The target is the ubiquitin-like domain of mouse splicing factor 3A subunit 1.

Target sequence: IKVQVPNMQDKTEWKLNGQGLVFTLPLTDQVSVIKVKIHEATGMPAGKQKLQYEGIFIKDSNSLAYYNMASGAVIHLALKERGG

Starting antibody Fv, with VH and VL each numbered sequentially: VH: QVQLVQSGAEVKKPGASVKVSCKASGYTFTDYYMVWVRQAPGQGLEWMGDLNPKDGKPFYSENFKGRVTMTRDTSTSTVYMELSSLRSEDTAVYYCARENEDGNSGDHWGQGTLVTVSS VL: DIQMTQSPSSLSASVGDRVTITCQASQDVDNDLSWYQQKPGKAPKLLIYYTYSLYDGVPSRFSGSGSGQDYTLTISSLQPEDFATYYCLQDDDDTLTFGQGTKLEIK

The two are predicted to dock like this:
Amino acid sequence: IKVQVPNMQDKTEWKLNGQGLVFTLPLTDQVSVIKVKIHEATGMPAGKQKLQYEGIFIKDSNSLAYYNMASGAVIHLALKERGG
Amino acid sequence: QVQLVQSGAEVKKPGASVKVSCKASGYTFTDYYMVWVRQAPGQGLEWMGDLNPKDGKPFYSENFKGRVTMTRDTSTSTVYMELSSLRSEDTAVYYCARENEDGNSGDHWGQGTLVTVSS
Amino acid sequence: DIQMTQSPSSLSASVGDRVTITCQASQDVDNDLSWYQQKPGKAPKLLIYYTYSLYDGVPSRFSGSGSGQDYTLTISSLQPEDFATYYCLQDDDDTLTFGQGTKLEIK
């Protein structure tokens, strides 16, 4: 699983430099595990994270298998923001 | 030490407008969203909207859209909430709150401003 | 337009009791759920954010759990200063929705 992070250089406490993060996870893991791994790698709190896979925002309580993810799946990380 | 200090209590007649201020100190004003929440006497909390002080862009609750305006002045580190066309149902304590560093929750709150609308 | 329903609306308990308060969302709120404590005449205080993260300075007797649509605040051993009204808050969509509140009274 590759997570594409945004470039947010003005948030120096979070290491968000537009990089790809690679994780090896069982397909039975919940999406929430990805958020924990992102926090460990970047310092970005899980509560600030929005994850998108194939144009759909994915939910913490669903498994990776629920979304038919396979080896090489790419997930896009965005900052959770207020406002429309 | 983060502080949010709000303007004093107000008494208004139906149809008038009120503008409540919230002066921030103890942190970098433009780094955190400011949230407005009200509480009618004996009632629960109601979100009114929020404002990004970096660019001044607000986002309003649909319940207040059209009657509320939220602004800020970066030179004084102050946010404002103006509610127009007041009704007796708008009688409430109005709070400003700063977003939490880690989770977009309000971690520091102003002391509250009582606005009383009486006919 | 997410709705939050707290249970119970009120309860009485004794010092030392274990207390649970629940919130049910009308849709999955993706753990974007916070808990606040409010005493009469005072602004709310943040206790827990992101379902289970304890805010700095909040006693460890407070804990949060849940996922999806169902969330719980637990006070493991009630103290005299814990008598207050408690609110949940969801912030998963662009909007914020509070639960209606749970008043916790001393027995």
């Amino acid at each position: 699983i590759k997570v594409q992070v945004p470039n947010m250089q003005d948030k120096t406490e979070w290491k968000l430099n537009g990089q790809g993060l690679v994780f090896t996870l069982p397909l039975t893991d919940q999406v929430s595990v990805i958020k924990v791994k992102i926090h460990e790698a970047t310092g970005m709190p899980a509560g600030k994270q929005k994850l998108q896979y194939e144009g759909i925002f994915i939910k913490d309580s669903n498994s990776l298998a629920y979304y038919n993810m396979a080896s090489g799946a790419v997930i896009h990380l965005a900052l959770k923001e207020r406002g429309g | 030490q983060v502080q949010l200090v709000q303007s004093g209590a107000e008494v208004k007649k139906p149809g008038a407008s009120v503008k409540v201020s919230c002066k921030a100190s103890g942190y970098t004003f433009t780094d955190y969203y400011m949230v407005w929440v009200r509480q009618a006497p004996g009632q629960g909390l109601e979100w009114m909207g929020d404002l990004n002080p970096k660019d001044g862009k607000p986002f309003y609750s649909e319940n207040f859209k059209g009657r509320v305006t939220m602004t800020r002045d970066t030179s004084t580190s102050t946010v404002y909430m103006e509610l127009s066309s007041l009704r007796s149902e708008d009688t409430a304590v109005y709070y400003c709150a700063r977003e939490n560093e880690d989770g977009n929750s309000g971690d520091h709150w102003g002391q509250g401003t009582l606005v009383t609308v009486s006919s | 337009d997410i709705q939050m329903t707290q249970s119970p609306s009120s309860l009485s308990a004794s010092v030392g009791d274990r207390v649970t308060i629940t919130c049910q969302a009308s849709q999955d709120v993706d753990n974007d759920l916070s808990w606040y404590q409010q005493k009469p005449g005072k602004a709310p205080k943040l206790l827990i954010y992101y379902t289970y993260s304890l805010y700095d300075g909040v006693p460890s007797r407070f804990s949060g759990s849940g996922s999806g649509q169902d969330y719980t605040l637990t006070i493991s051993s009630l103290q005299p200063e814990d008598f207050a009204t408690y609110y949940c808050l969801q912030d998963d969509d662009d909007t914020l929705t509070f639960g209606q509140g749970t008043k916790l009274e001393i027995k």

All structures and binding changes here come from computation, not experiment.

Q: What does VH D102->A / VL D30->S / VL D92->Y do to the starting design?

A: The mutant is predicted to bind more tightly and becomes the template. VL D30 formed a salt bridge with target K35 but sat beside the like-charged target D60. Serine gives up the bridge and hydrogen-bonds to D60, plausibly relieving repulsion. VL Y92 trades a salt bridge with target K59 for packing against it, and VH A102 still touches target P45. The individual contributions are unknown.

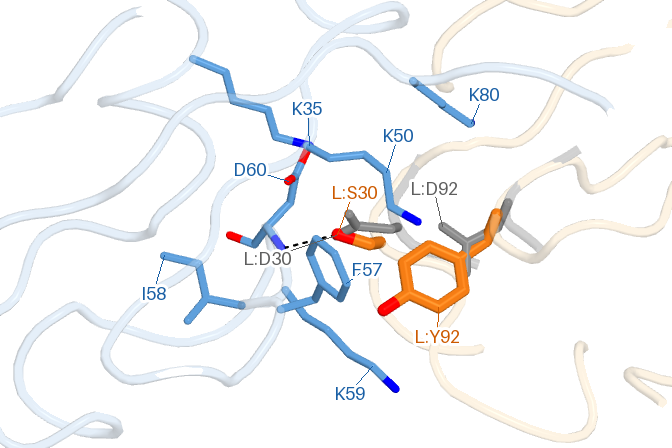
VL D30->S / VL D92->Y near target K35, K59 and D60, with old side chains gray, new ones orange and target residues blue. Throughout, dashed lines are the polar contacts of just the one model drawn; the text follows the consensus of the predictions, so the two can differ.

Q: What about VH G103->S, in CDR-H3?

A: This is a predicted gain, and it is carried forward. Glycine only grazed target G47 and K48, whereas the backbones of VH S103 and N100 now hydrogen-bond to K48. Serine may help by steadying a flexible loop.

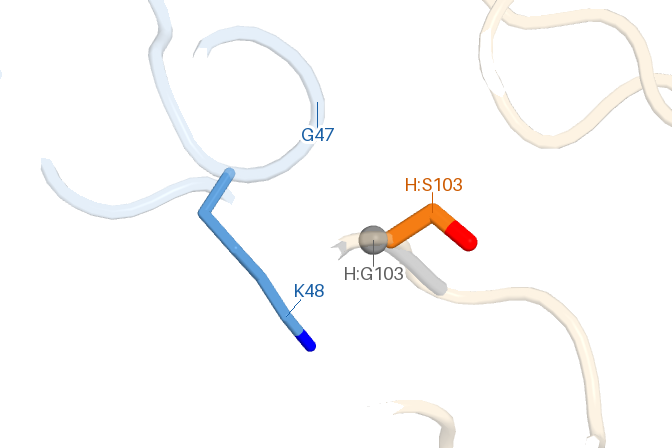
VH G103->S beside target G47 and K48.

Q: How does VH E99->H / VH E101->K / VH N104->L fare?

A: It is predicted to bind more weakly, so the template stands. VH position 99 goes from a salt bridge with target K48 to a hydrogen bond. VH L104 rests against target K80 and R82 but lacks the asparagine's hydrogen bonds to K48 and K80, while VH K101 stays peripheral. Poorer polar pairing around K48 may be the cost.

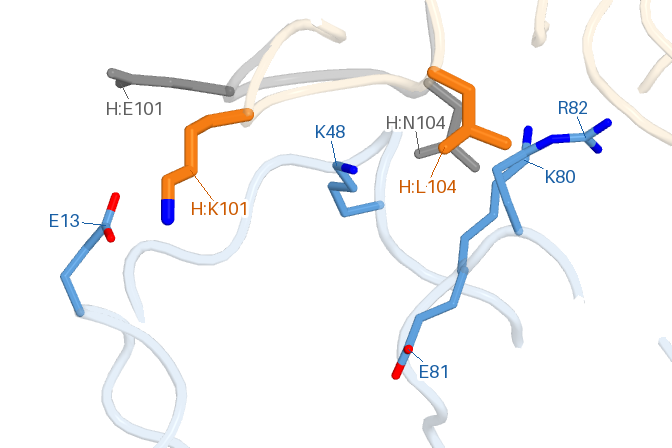
VH N104->L / VH E101->K with target E13, K48, K80, E81 and R82.

Q: And VH Y33->M / VH N100->L / VH A102->V / VL D28->E?

A: A large loss is predicted, with no reliable binding geometry. In the template, VH Y33 holds target R82, VH N100 and A102 meet target K48 and P45, and VL D28 hydrogen-bonds to target K59 and S61. Any of these could be involved.

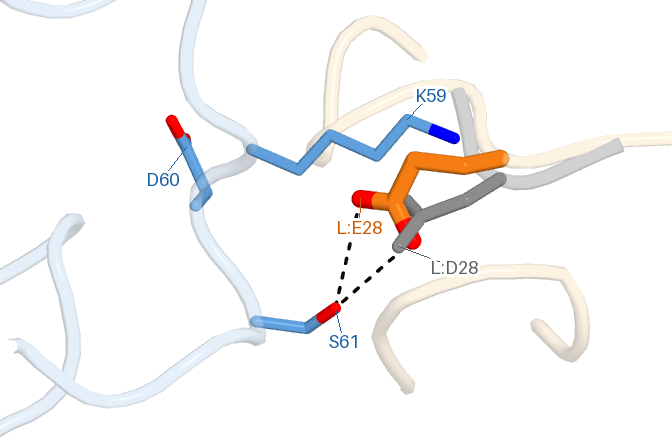
VL D28->E near target K59, D60 and S61.

Q: What happens with VH Y33->P / VH E101->K / VH A102->D / VH N104->L?

A: The combination is predicted to be beneficial and becomes the template. VH P33 loses the tyrosine's hold on target R82, but others close in: VH L104 adds a backbone hydrogen bond, VH E99 a salt bridge, and VH W47 and F59 packing. The restored VH D102 touches target P45, and VH K101 remains marginal. K101 and L104 also appeared in a predicted loss, so their neighbors seem to matter.

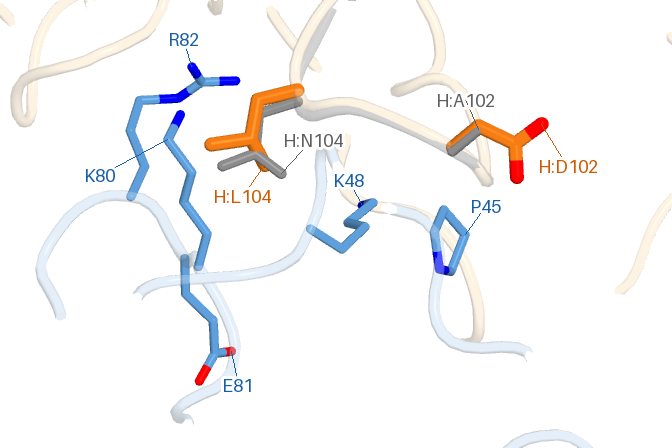
VH N104->L / VH A102->D with target P45, K48, K80, E81 and R82.

Q: What is the effect of VH E99->H / VH N100->H / VL Y50->R?

A: Weaker binding is predicted, and the template is kept. The histidines give up VH E99's salt bridges to target K48 and R82 and VH N100's backbone bond to K48. VL R50, in CDR-L2, keeps the tyrosine's contact with target A46 and G47 and turns a hydrogen bond with target D60 into a salt bridge, but brings positive charge near target K35.

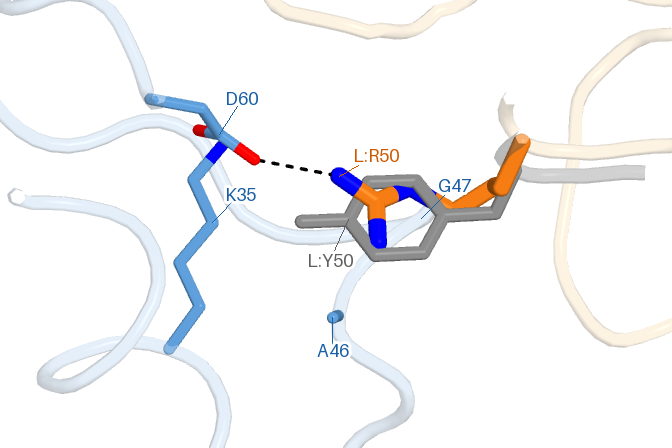
VL Y50->R among target K35, A46, G47 and D60.

Q: Does VH F59->P, in CDR-H2, change anything?

A: It is predicted to be neutral and is not adopted. Proline lies against target R82 and G83 as phenylalanine did, although VH W47 loses touch with R82. An aromatic ring appears unnecessary here.

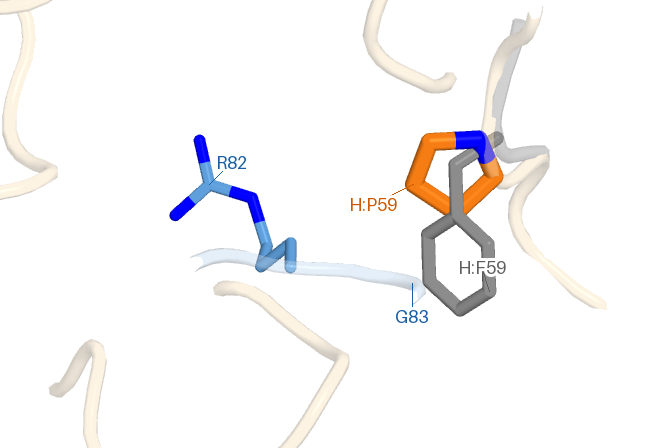
VH F59->P next to target R82 and G83.

Q: How about VH E99->H / VH N100->H / VH S105->I / VL Y50->R?

A: This mutant is predicted to bind more tightly and is the new template. The histidines again make little contact, VL R50 again pairs with target D60, and VH L104 now reaches target K48. Only VH S105->I separates it from the earlier histidine and arginine mutant, so that mutation makes the difference in this setting. Neither serine nor isoleucine has a lasting target contact, which suggests an indirect effect, perhaps on the shape of CDR-H3.

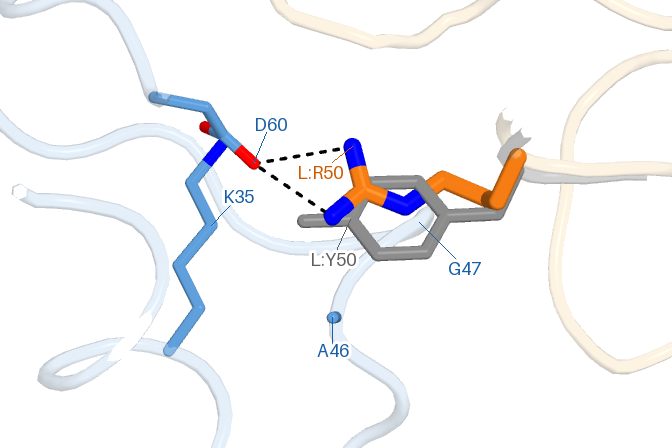
VL Y50->R with target K35, A46, G47 and D60.

Q: What comes of VH H100->W / VH D102->W / VL S30->Q / VL D94->H?

A: Binding is predicted to be much weaker, and the complex cannot be modelled with confidence. Tryptophans may crowd CDR-H3 near target P45 and K48. The VL mutations also replace residues that hydrogen-bond to target D60 and G83, so the cause is unresolved.

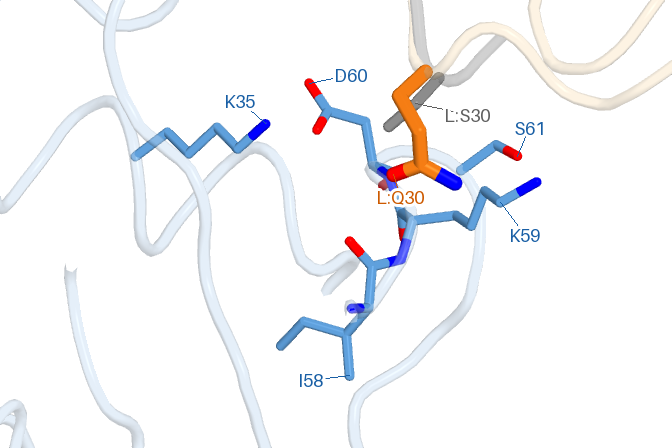
VL S30->Q, overlaid on the template's pose, near target K35, K59, D60 and S61.

Q: And VH D50->I / VH F59->Y / VL S30->F / VL D32->V?

A: The result is a large predicted loss, without a dependable pose. Hydrophobic side chains cannot reproduce the salt bridges from VH D50 to target R82 and from VL D32 to target K80, or the side-chain hydrogen bonding of VL S30 at target D60. That probably matters more than the hydroxyl added at VH position 59.

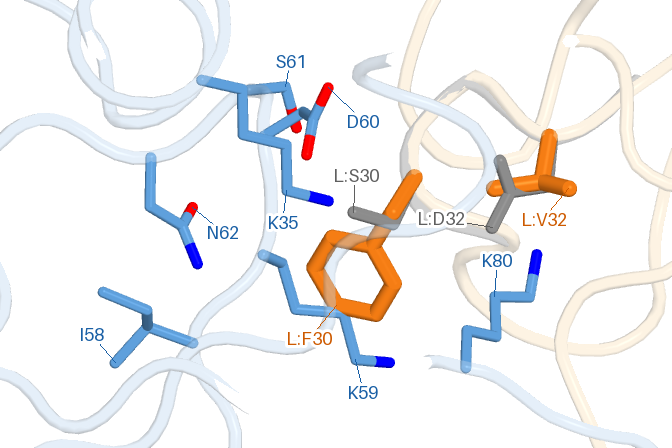
VL S30->F / VL D32->V, overlaid on the template's pose, near target K35, K59, D60 and K80.

Q: What does VH D50->G do alone?

A: It is predicted to be strongly deleterious. This CDR-H2 aspartate lay against target R82 and paired with its charge, while glycine makes no lasting contact. VH L104 and VL L96 pick up packing with R82, but that is apparently no substitute for a carboxylate.

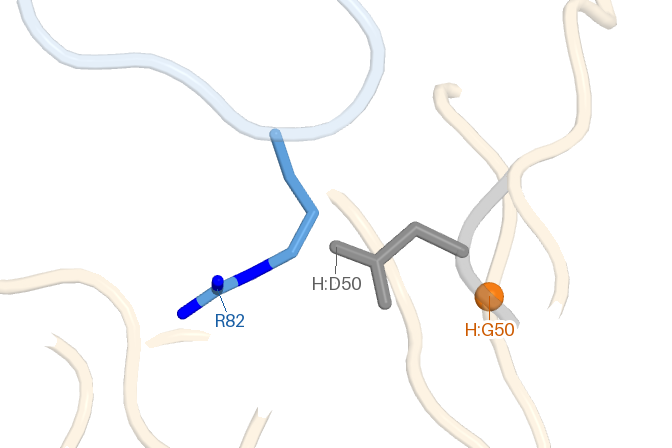
VH D50->G beside target R82.

Q: What about VH D50->N / VH F59->Y / VL D28->L / VL D91->H?

A: Far weaker binding is predicted, with no trustworthy placement on the target. Asparagine keeps the size of VH D50 without its charge, and histidine replaces the VL D91 acid that pairs with target K80. Those charges are plausible causes, though the other mutations also alter contacts with target R82, G83 and K59.

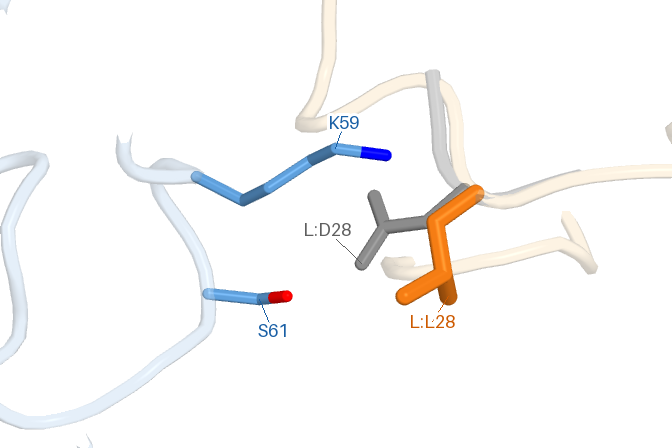
VL D28->L, overlaid on the template's pose, near target K59 and S61.

Q: How does VH H100->N / VH L104->V / VL Y92->F / VL L96->V turn out?

A: It brings a large predicted loss. VH L104 lay across target K48, K80 and E81 and made a backbone hydrogen bond to R82, but the shorter valine keeps none of this. The other three positions retain their contacts, making valine's limited reach at VH position 104 the leading suspect.

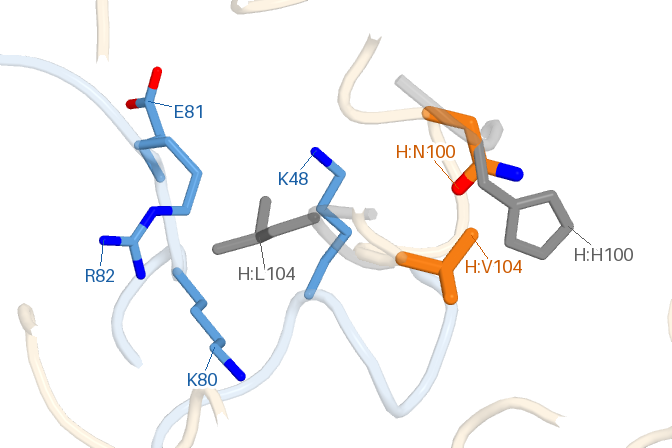
VH L104->V / VH H100->N with target K48, K80, E81 and R82.

Q: What happens with VH L104->W alone?

A: The mutation is predicted to be strongly deleterious. Tryptophan touches target K48, K80, E81 and R82 and hydrogen-bonds to the K80 backbone. However, the backbone bond to R82 disappears, as does VL D94's bond to target G83. The bulky ring may displace the target's tail, though the contacts do not fully explain so large a drop.

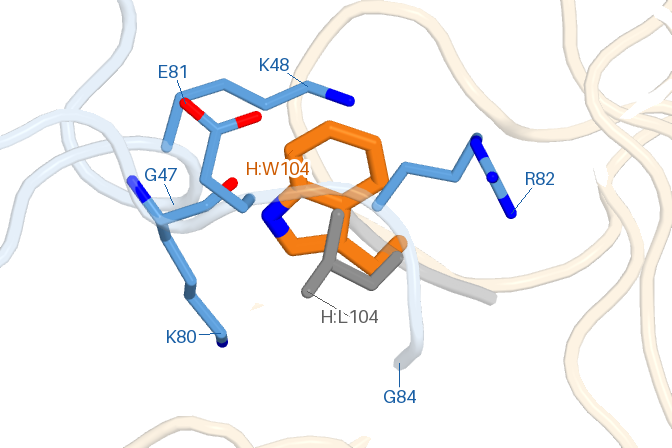
VH L104->W among target K48, K80, E81 and R82.

Q: And VH L104->F / VL S30->D / VL D32->K?

A: The mutant is predicted to bind much more weakly, and its pose shifts. VL K32 abandons target K80 for a salt bridge with target D60, close to the positive target K35. VL D30 puts an acid beside D60 again, and VH F104 loses both the contact with target K48 and the backbone bond to R82.

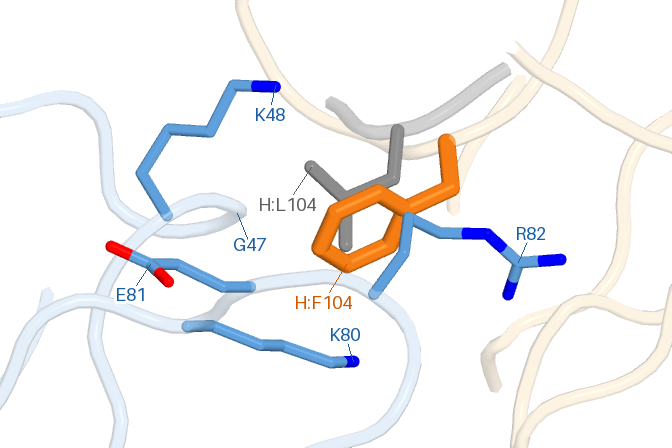
VH L104->F with target K48, K80, E81 and R82.

Q: What is the outcome of VH F59->Q / VH L104->Q / VL D32->Y / VL R50->W?

A: A steep loss is predicted, and no convincing pose emerges. The VL mutations remove the charges that pair with target K80 and D60, while the glutamines replace hydrophobic side chains around target K80 to G83. Their effects cannot be separated.

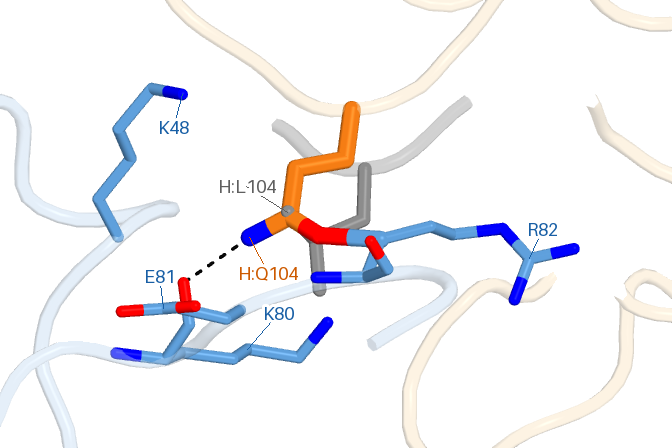
VH L104->Q near target K48, K80, E81 and R82.

Q: How does VH L104->F / VL S30->D / VL Y92->D / VL L96->I compare?

A: Predicted binding falls sharply, despite new salt bridges from VL D30 to target K35 and from VL D92 to target K59 and K80, and closer contact between VL I96 and target R82. VL D30 again faces target D60, VL D91 loses its bridge to K80, and VH F104 lacks the backbone bond to R82. The added acids may partly compete with an existing one.

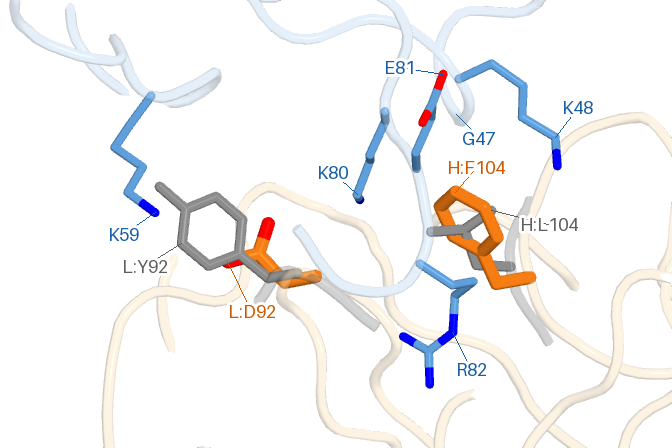
VH L104->F / VL Y92->D with target K48, K59, K80, E81 and R82.

Q: What does VL D28->L / VL R50->T / VL Y92->D / VL L96->W do?

A: It is predicted to bind far more weakly, with its placement uncertain. Threonine cannot form VL R50's salt bridge to target D60, both VL D28 and Y92 lie against target K59, and tryptophan may crowd target R82. No single cause can be identified.

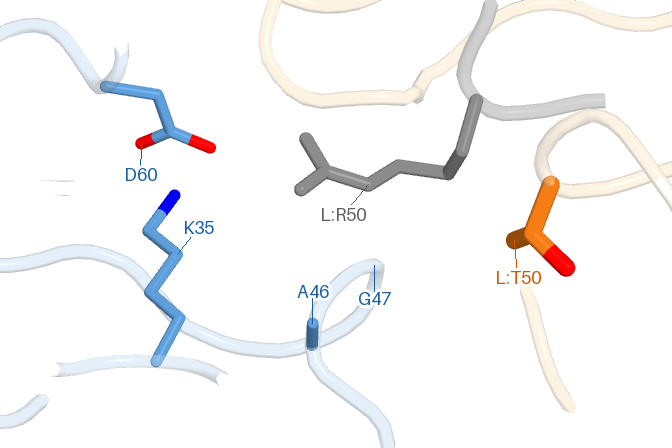
VL R50->T near target K35, A46, G47 and D60.

The best design is the template that came from VH E99->H / VH N100->H / VH S105->I / VL Y50->R. It is predicted to bind far more tightly than the start, with moderate confidence in the modelled interface.

Final sequence: VH: QVQLVQSGAEVKKPGASVKVSCKASGYTFTDYPMVWVRQAPGQGLEWMGDLNPKDGKPFYSENFKGRVTMTRDTSTSTVYMELSSLRSEDTAVYYCARHHKDSLIGDHWGQGTLVTVSS VL: DIQMTQSPSSLSASVGDRVTITCQASQDVSNDLSWYQQKPGKAPKLLIYRTYSLYDGVPSRFSGSGSGQDYTLTISSLQPEDFATYYCLQDYDDTLTFGQGTKLEIK

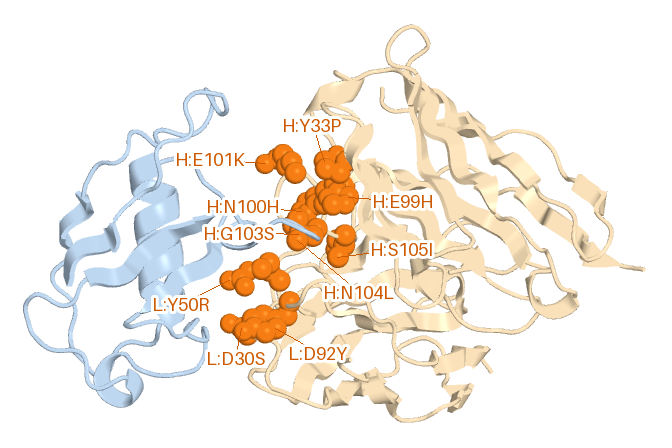
The final complex, with the target pale blue, the binder pale orange and side chains that differ from the start as orange spheres.

The predictions favor a binder that meets the target's basic tail with well-placed acids: VH D50 for R82, and VL D32 and D91 for K80. VH D50 has the clearest support, since it was mutated alone. Leucine is favored at VH position 104, spanning target K48, K80 and E81 with a backbone bond to R82. VH position 59 accepts phenylalanine or proline against the tail. Within CDR-H3, serine at 103 and isoleucine at 105 appear to help indirectly.

Around target K59 and D60, the favored set is a small, neutral hydrogen-bonding residue at VL position 30, tyrosine at VL 92 and arginine at VL 50, although none was tested alone. The predictions argue against stripping the acids that face R82 and K80, placing an acid beside D60, or putting a shorter or aromatic side chain at VH 104. Extra contacts and salt bridges do not by themselves bring a predicted gain.